# Reading a nanobody interface with a helix-turn-helix protein

The target was a helix-turn-helix domain-containing protein from Burkholderiaceae, possibly a single domain of it. The modelled site lay mostly on helices and mixed nonpolar side chains with polar and charged ones.

Target sequence: MRNRLTDALSQLLREKAGMSVGAFVAQIRMMHACALLQDTQRGQAEIGQAVGYQSEAAFGKAFRAVLGTTPGRWRRARRET

Starting nanobody (VHH): QVQLQESGGGLVQAGGSLRLSCAASERDLSNFIVGWYRQAPGKEREFVATIFLSGQTNYADSVKGRFTISRDNAKNTVYLQMNSLKPEDTAVYYCAALGSVGGELRNYWGQGTQVTVSS

In silico complex, binder last:
Amino acid sequence: MRNRLTDALSQLLREKAGMSVGAFVAQIRMMHACALLQDTQRGQAEIGQAVGYQSEAAFGKAFRAVLGTTPGRWRRARRET
Amino acid sequence: QVQLQESGGGLVQAGGSLRLSCAASERDLSNFIVGWYRQAPGKEREFVATIFLSGQTNYADSVKGRFTISRDNAKNTVYLQMNSLKPEDTAVYYCAALGSVGGELRNYWGQGTQVTVSS
Repeated sequence: MRNRLTDALSQLLREKAGMSVGAFVAQIRMMHACALLQDTQRGQAEIGQAVGYQSEAAFGKAFRAVLGTTPGRWRRARRET
Repeated sequence: QVQLQESGGGLVQAGGSLRLSCAASERDLSNFIVGWYRQAPGKEREFVATIFLSGQTNYADSVKGRFTISRDNAKNTVYLQMNSLKPEDTAVYYCAALGSVGGELRNYWGQGTQVTVSS
């Protein structure tokens, strides 16, 4: 049985975020992208597609907007820590 | 598996300050949305503050201007600085983190830390 706290927490965070639905969805997509960058060897284009972007450029732009750095730099920083 | 550990709770006089910490094991919190919630006896758990991946924060109206959520990625820790504490802030405070684990969106809760504000 799935944990219903996940659904409740997500809904509450959305309601209290003070951001558009699109901005919140971008947060979720970058959350998944970071997990893939950290946990796998998949390339950035592949990860961007997996989290819902149609191009590597669009993914890179969204990643920079949310995380303040590029996917490659983010991945490298996590592997050094 | 992500385990969250809160610390920093205790007894404090009204007008005082406390800093709560939420530390994670085995996972980097920098790609989690992290929040603080609280539950007073006989009441439902309520939202206090959230910090997003972007660093954007949001607060419950009752704590705006008094509480500050922050993140220290180097220490893998999220903090709640609580100033100008009032008796109505008395509650068990819980850290919660939402993130992707094993390709699925999952949330985790800490065990809670008691904050008691006496008048």

Residues are numbered sequentially along each chain, without an antibody numbering scheme. All structures and outcomes were computed predictions, and none was confirmed by experiment.

At the start, the binder's CDR1 loop lay near target Cys34, Asp39 and Arg78, CDR2 near target Met19 and Gln27, and CDR3 near target Leu5 and His32. All three loops touched target Met31. Each trial edited the best design so far and was ranked against it.

## 1. Ser30→Arg/Ser100→Thr

In CDR1, Ser30 hydrogen-bonded to target Arg78. In CDR3, Ser100 lay against target Met31 and His32, hydrogen-bonding to the latter. The pair ranked lower and was dropped. The model could not place this binder reliably, so contacts offer no explanation, and neither edit can be singled out.

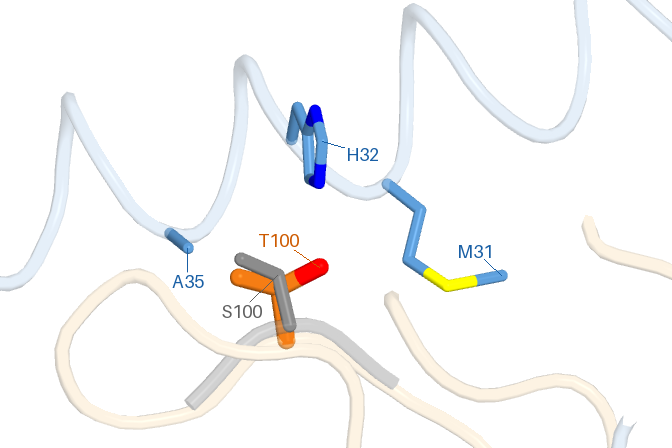
Ser100→Thr near target Met31 and His32, with the old side chain gray, the new one orange and target residues blue. The close-ups each come from a single predicted structure, whose polar contacts are dashed; a bond that most other predictions lack is treated as absent in the text.

## 2. Asn107→Arg

Asn107 in CDR3 rested against target Leu5. The edit ranked far higher and was carried forward. Arg107 hydrogen-bonded to target Gln11, framework Tyr37 gained a hydrogen bond to target Glu15, and binder Ser54 added a backbone hydrogen bond with target Gln27. Arginine's reach probably supplied a polar partner and helped settle the wider interface.

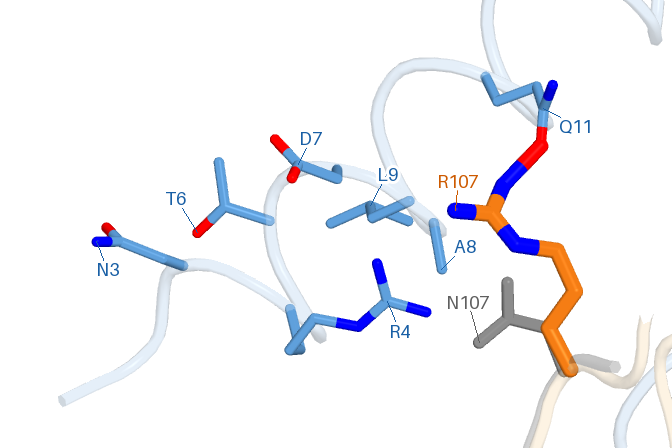
Asn107→Arg near target Arg4, Asp7, Ala8 and Gln11.

## 3. Asn31→Ala

Asn31 in CDR1 touched target Cys34. Alanine was expected to help, and it was kept. It contacted both Cys34 and Trp74 of the target, while binder Ser30 gained a hydrogen bond to that tryptophan. A methyl group plausibly suited this nonpolar spot better than a larger, polar amide.

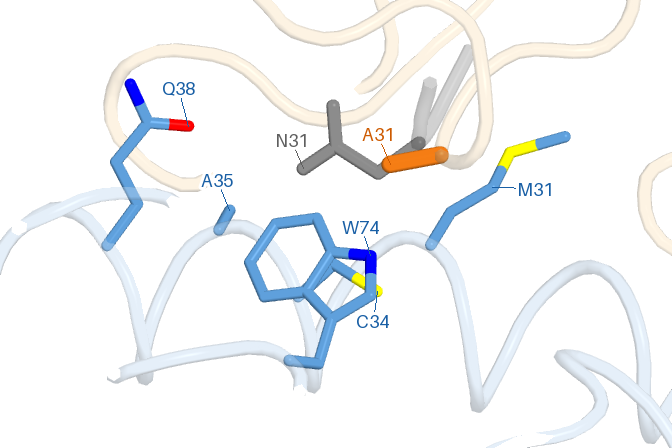
Asn31→Ala near target Cys34 and Trp74.

## 4. Phe52→Leu

Phe52 in CDR2 lay across target Lys16, Met19, Phe24 and Gln27. Leucine ranked lower, so phenylalanine stayed. Of those partners, only Met19 and Gln27 remained, and binder Thr50 and Ser54 each lost a hydrogen bond. Leucine apparently could not cover the surface that the broad ring had.

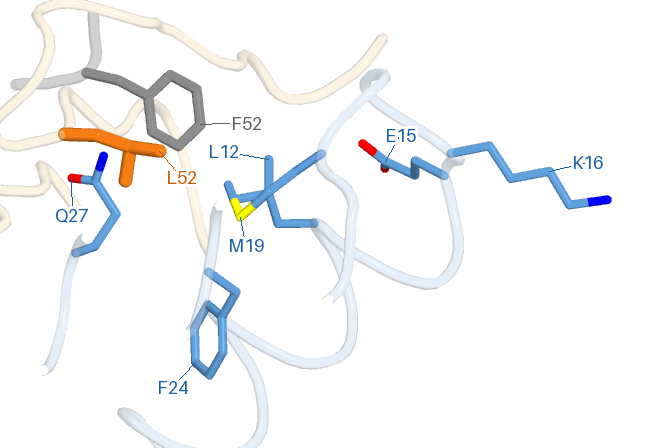
Phe52→Leu near target Lys16, Met19, Phe24 and Gln27.

## 5. Ser100→Ala

Ser100 touched target Met31 and His32, with a hydrogen bond to the histidine. Alanine ranked about the same and was not adopted. It preserved the packing without the hydrogen bond, suggesting that the serine hydroxyl contributed little.

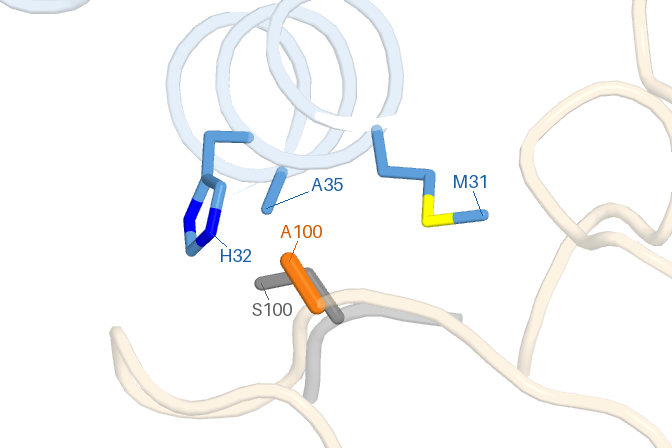
Ser100→Ala near target Met31, His32 and Ala35.

## 6. Ser54→Arg/Leu98→Asp

Ser54 in CDR2 made backbone and side-chain hydrogen bonds with target Gln27, and Leu98 in CDR3 touched target Leu12. The ranking hardly moved, and neither edit was kept.

Arg54 reached target Ala65 and Val66, hydrogen-bonding to the alanine's backbone, while Asp98 still met target Leu12. Binder Arg107 gained a salt bridge to target Glu15. These gains may have offset the cost of placing a charge against leucine.

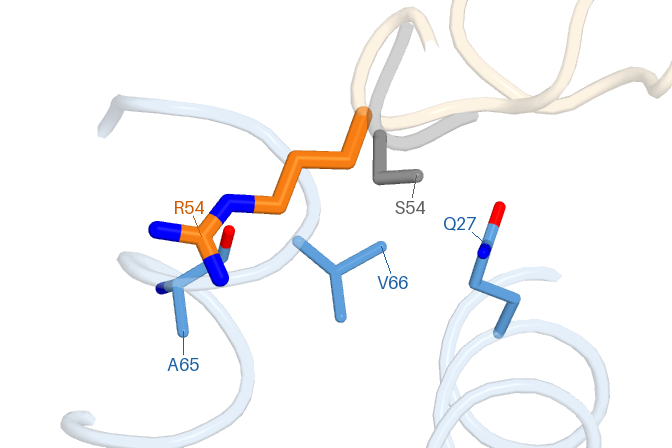
Ser54→Arg near target Gln27, Ala65 and Val66.

## 7. Ser30→Gly/Ser100→Tyr

Ser30 hydrogen-bonded to target Trp74, and Ser100 still met target Met31 and His32. This pair was expected to make little difference and was set aside. Gly30 only grazed target Leu67, while Tyr100 kept the serine's packing partners. Both serine hydrogen bonds disappeared, so either they mattered little or the replacements compensated.

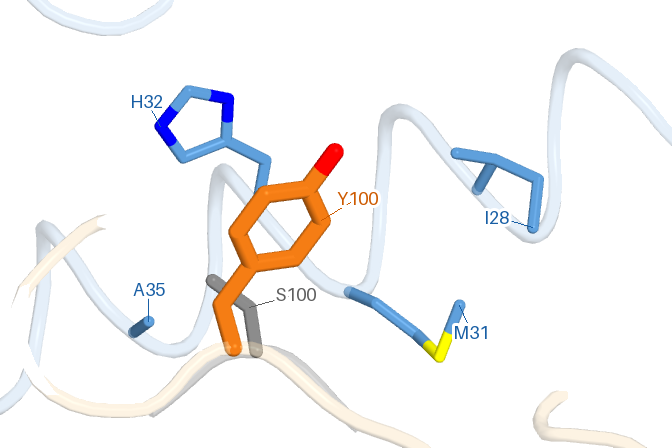
Ser100→Tyr near target Ile28, Met31 and His32.

## 8. Leu53→Phe

Leu53 in CDR2 nestled among target Met30, Met31 and Val66, with a backbone hydrogen bond to target Gln27. Phenylalanine ranked far lower and was rejected.

It kept those contacts and added packing against target Gln27 and Leu67, but binder Ser30 and Ser54 each lost a hydrogen bond. The rigid ring may have displaced its neighbours, a reminder that touching more residues need not mean fitting better.

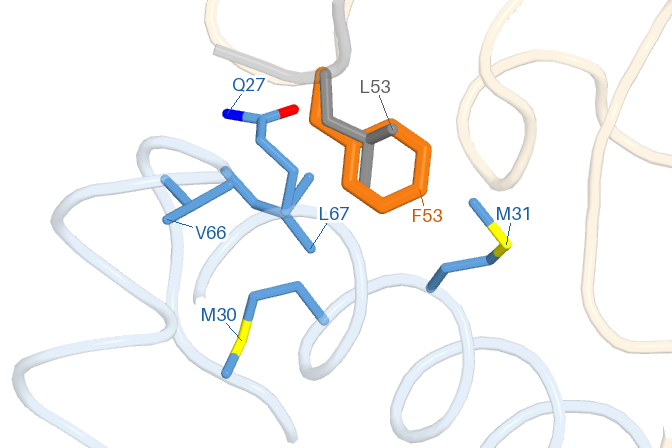
Leu53→Phe near target Met30, Met31, Val66 and Leu67.

## 9. Ser54→Gly/Ser100→Phe

Ser54 hydrogen-bonded to target Gln27, and Ser100 to target His32. Together the edits ranked higher, joining Arg107 and Ala31 in the best design so far.

Gly54 merely brushed target Val66, Phe100 spread across target Ile28, Met31 and His32, and binder Leu53 traded target Val66 for Leu67. Wider nonpolar coverage or a more adaptable CDR2 backbone could explain the gain, but the trial did not separate them.

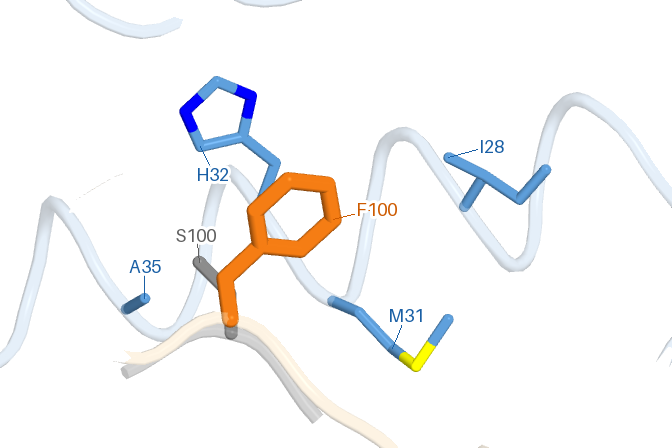
Ser100→Phe near target Ile28, Met31 and His32.

## 10. Gly54→Ile/Phe100→Gln

Gly54 made glancing contact with target Val66, while Phe100 covered target Ile28, Met31 and His32. The pair was expected to hurt greatly and was discarded.

Ile54 touched target Met19, Gln27 and Val66, but neighbouring Leu53 lost target Met30 and Leu67. Gln100 exchanged target Ile28 for Ala35. Crowding in CDR2, loss of the aromatic ring, or both may have been responsible.

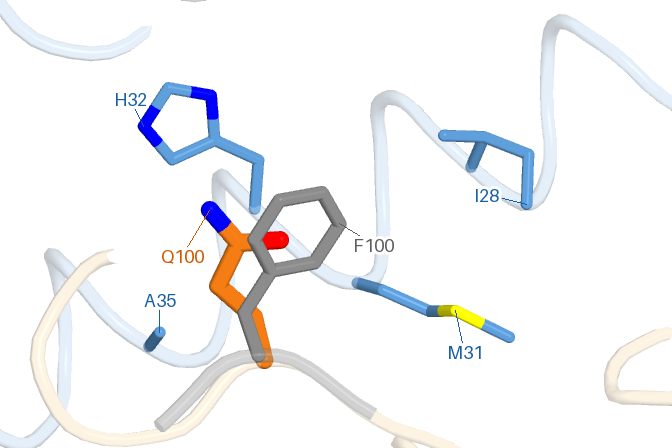
Phe100→Gln near target Ile28, Met31, His32 and Ala35.

## 11. Asp28→Pro/Ser30→Thr

Both CDR1 residues engaged target Arg78, Asp28 through a salt bridge and Ser30 through a hydrogen bond. The variant ranked about level and was not retained. Pro28 lay against target Gln38, Trp74 and Arg78, and Thr30 against the same tryptophan. Packing apparently could stand in for the polar contacts here.

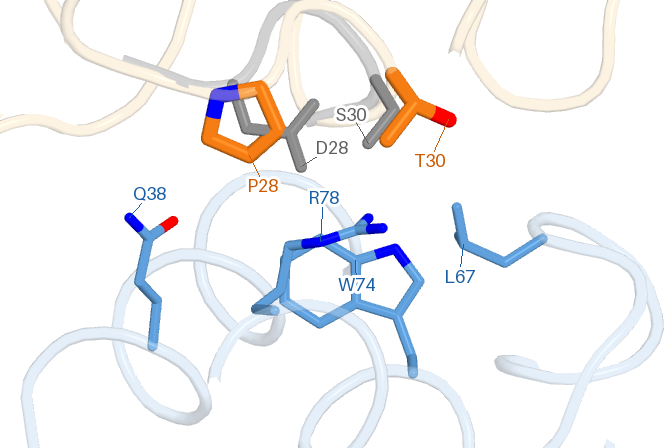
Asp28→Pro/Ser30→Thr near target Gln38, Trp74 and Arg78.

## 12. Phe52→Arg

Phe52 now rested on target Met19 and Gln27. Arginine was expected to hurt and was dropped. It formed a salt bridge and a backbone hydrogen bond with target Glu15, but left target Gln27, while binder Tyr37 lost target Gln11. Taken with the leucine result, this suggested that the position favored a flat, nonpolar ring.

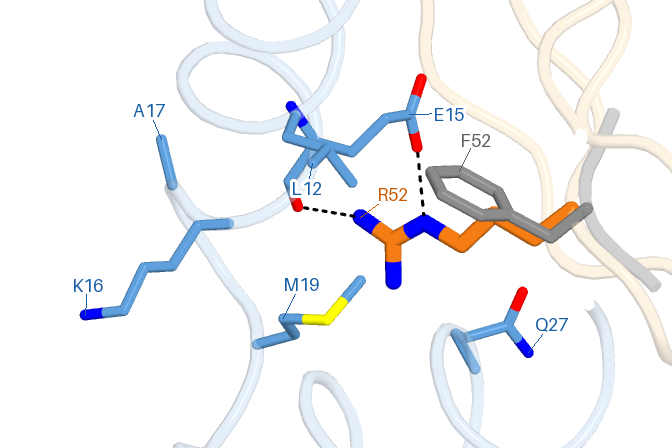
Phe52→Arg near target Glu15, Met19 and Gln27.

## 13. Gly99→Arg

Gly99 in CDR3 scarcely reached target Met31. The edit ranked lower, and glycine stayed. Arg99 touched target Ala35, hydrogen-bonded to target Gln38 and formed a salt bridge with target Asp39. However, the binder shifted and its Tyr37 lost target Gln11. Accommodating the long side chain probably cost more than the new contacts returned.

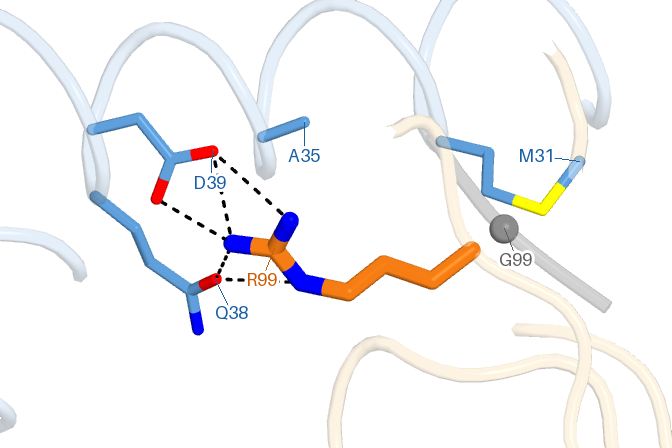
Gly99→Arg near target Ala35, Gln38 and Asp39.

## 14. Leu53→His

Leu53 contacted target Met30, Met31 and Leu67 and made its backbone hydrogen bond with target Gln27. Histidine ranked far lower and was not kept. Of those partners it retained only Met31, and binder Ala31 lost target Trp74. A polar ring seemed poorly matched to this largely nonpolar patch.

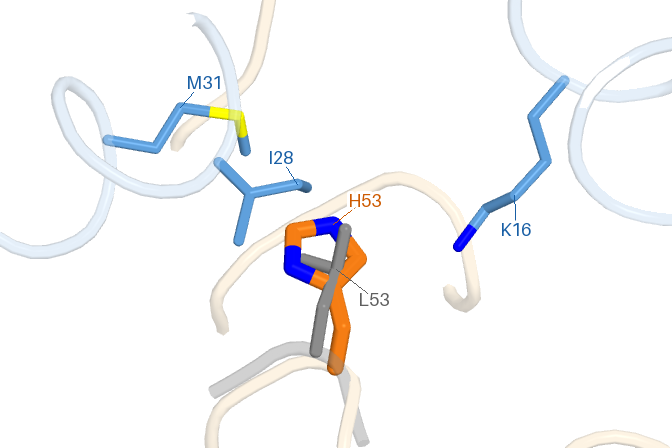
Leu53→His near target Lys16, Ile28 and Met31, with the old binder laid onto the new pose.

## 15. Leu53→Trp

Leu53 again began among target Met30, Met31 and Leu67. Tryptophan was expected to hurt greatly, so leucine remained. No dependable arrangement of the complex emerged, leaving no contacts to interpret. With phenylalanine and histidine also ranking far lower, a reasonable inference was that rigid rings fitted this space poorly.

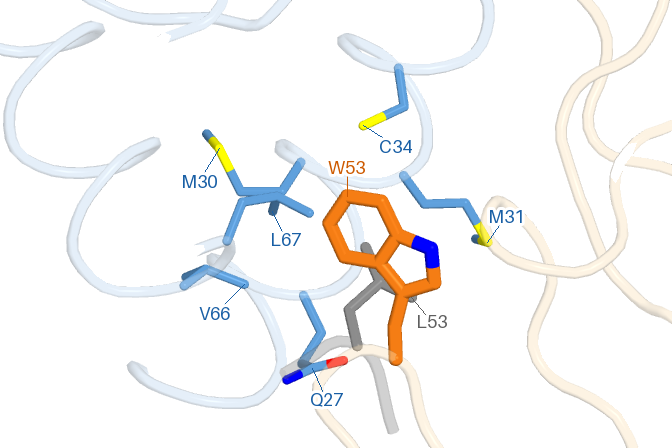
Leu53→Trp near target Met30, Met31, Val66 and Leu67.

## 16. Asp28→Gln/Gln56→Arg

Asp28 formed a salt bridge with target Arg78, and Gln56 in CDR2 skimmed target Met19. The ranking was essentially unchanged, and neither edit was adopted. Gln28 touched target Arg78 and Thr81, while Arg56 lay against target Met19 and hydrogen-bonded to the backbone of target Ala17. Again the salt bridge looked replaceable, although the companion edit may have compensated.

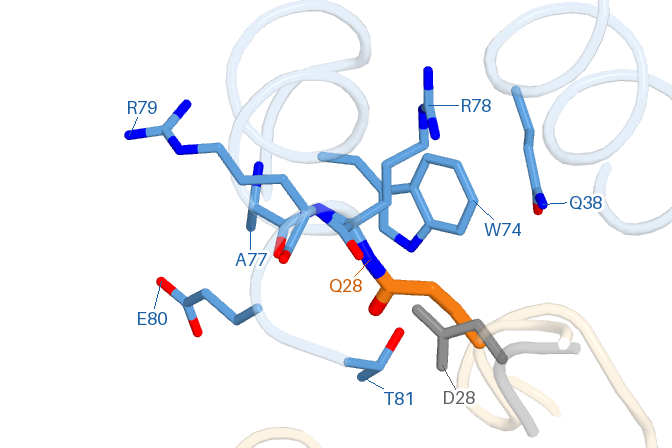
Asp28→Gln near target Trp74, Arg78 and Thr81.

## 17. Asn58→Asp

Asn58 in CDR2 hydrogen-bonded to the backbone of target Glu15. Aspartate ranked far lower and was rejected. The binder adopted a different pose, with Asp58 forming a salt bridge to target Arg42. Aspartate resembles asparagine in shape but lacks its hydrogen-bond donor, and a negative charge near target Glu15 may have further disfavored the original pose.

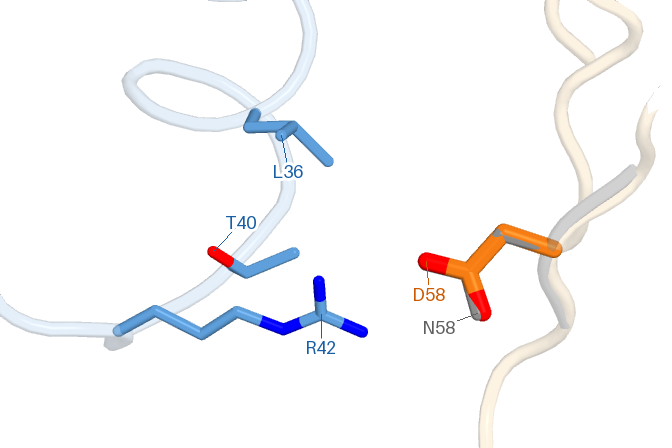
Asn58→Asp near target Leu36, Thr40 and Arg42, with the old binder laid onto the new pose.

## 18. Phe100→Tyr

Phe100 covered target Ile28, Met31 and His32. Tyrosine ranked about the same, and phenylalanine stayed. The partners were unchanged, so the hydroxyl appeared to be tolerated. Because Tyr100 had brought no gain alongside Gly30, either that glycine masked a benefit or Gly54 may have mattered in trial 9.

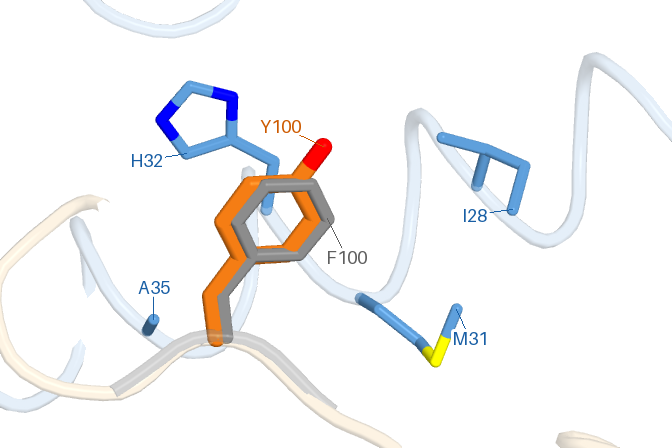
Phe100→Tyr near target Ile28, Met31 and His32.

## 19. Leu105→Tyr

Leu105 in CDR3 touched target Leu5 and Met31. Tyrosine was expected to hurt and was left out. It contacted target Leu9, Ile28 and Met31, hydrogen-bonding to the isoleucine's backbone. Meanwhile, binder Phe100 lost target Ile28 and binder Tyr37 lost target Gln11. The larger ring possibly competed for surface that the binder already used.

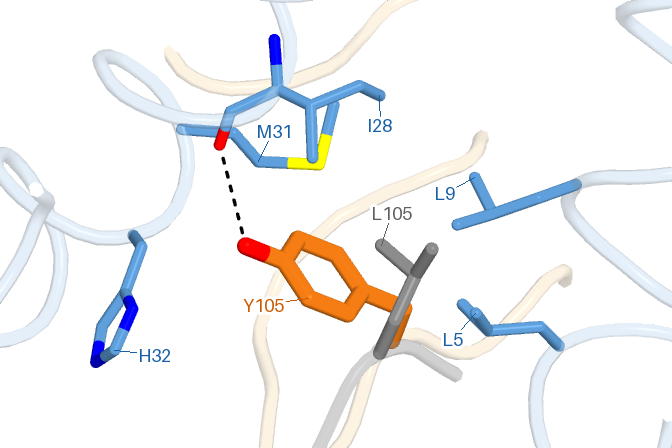
Leu105→Tyr near target Leu5, Leu9, Ile28 and Met31.

## The overall best design

The design from trial 9, carrying Asn31→Ala/Ser54→Gly/Ser100→Phe/Asn107→Arg, was the best overall. It ranked far higher than the start, and its interface was predicted with confidence.

Final sequence: QVQLQESGGGLVQAGGSLRLSCAASERDLSAFIVGWYRQAPGKEREFVATIFLGGQTNYADSVKGRFTISRDNAKNTVYLQMNSLKPEDTAVYYCAALGFVGGELRRYWGQGTQVTVSS

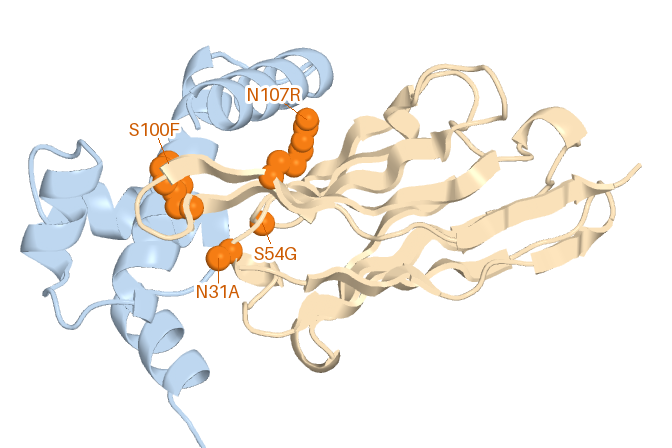
The whole final complex, with the target pale blue, the binder pale orange and side chains that differ from the start as orange spheres.

## What this target wants from a binder

The predictions favored a closely fitted nonpolar centre around target Met31. On the binder, that meant leucine at 53, a phenylalanine ring at 52, a small alanine at 31, glycine at 99 and leucine at 105. Glycine at 54 and phenylalanine at 100 were favored as a pair, with tyrosine about equally acceptable at 100.

Beside that centre, they favored hydrogen-bond donors: binder Arg107 reaching target Gln11, and binder Asn58 meeting the backbone of target Glu15. Framework Tyr37 contacted both of those target residues, though it was never edited. Binder positions 28, 30 and 56 looked more permissive, on the evidence of paired edits only.

The predictions argued most strongly against rings at binder position 53, aspartate at 58, and Ile54 combined with Gln100. They also disfavored leucine or arginine at 52, arginine at 99 and tyrosine at 105. A new salt bridge or extra packing was generally not expected to help when it disturbed the surrounding fit.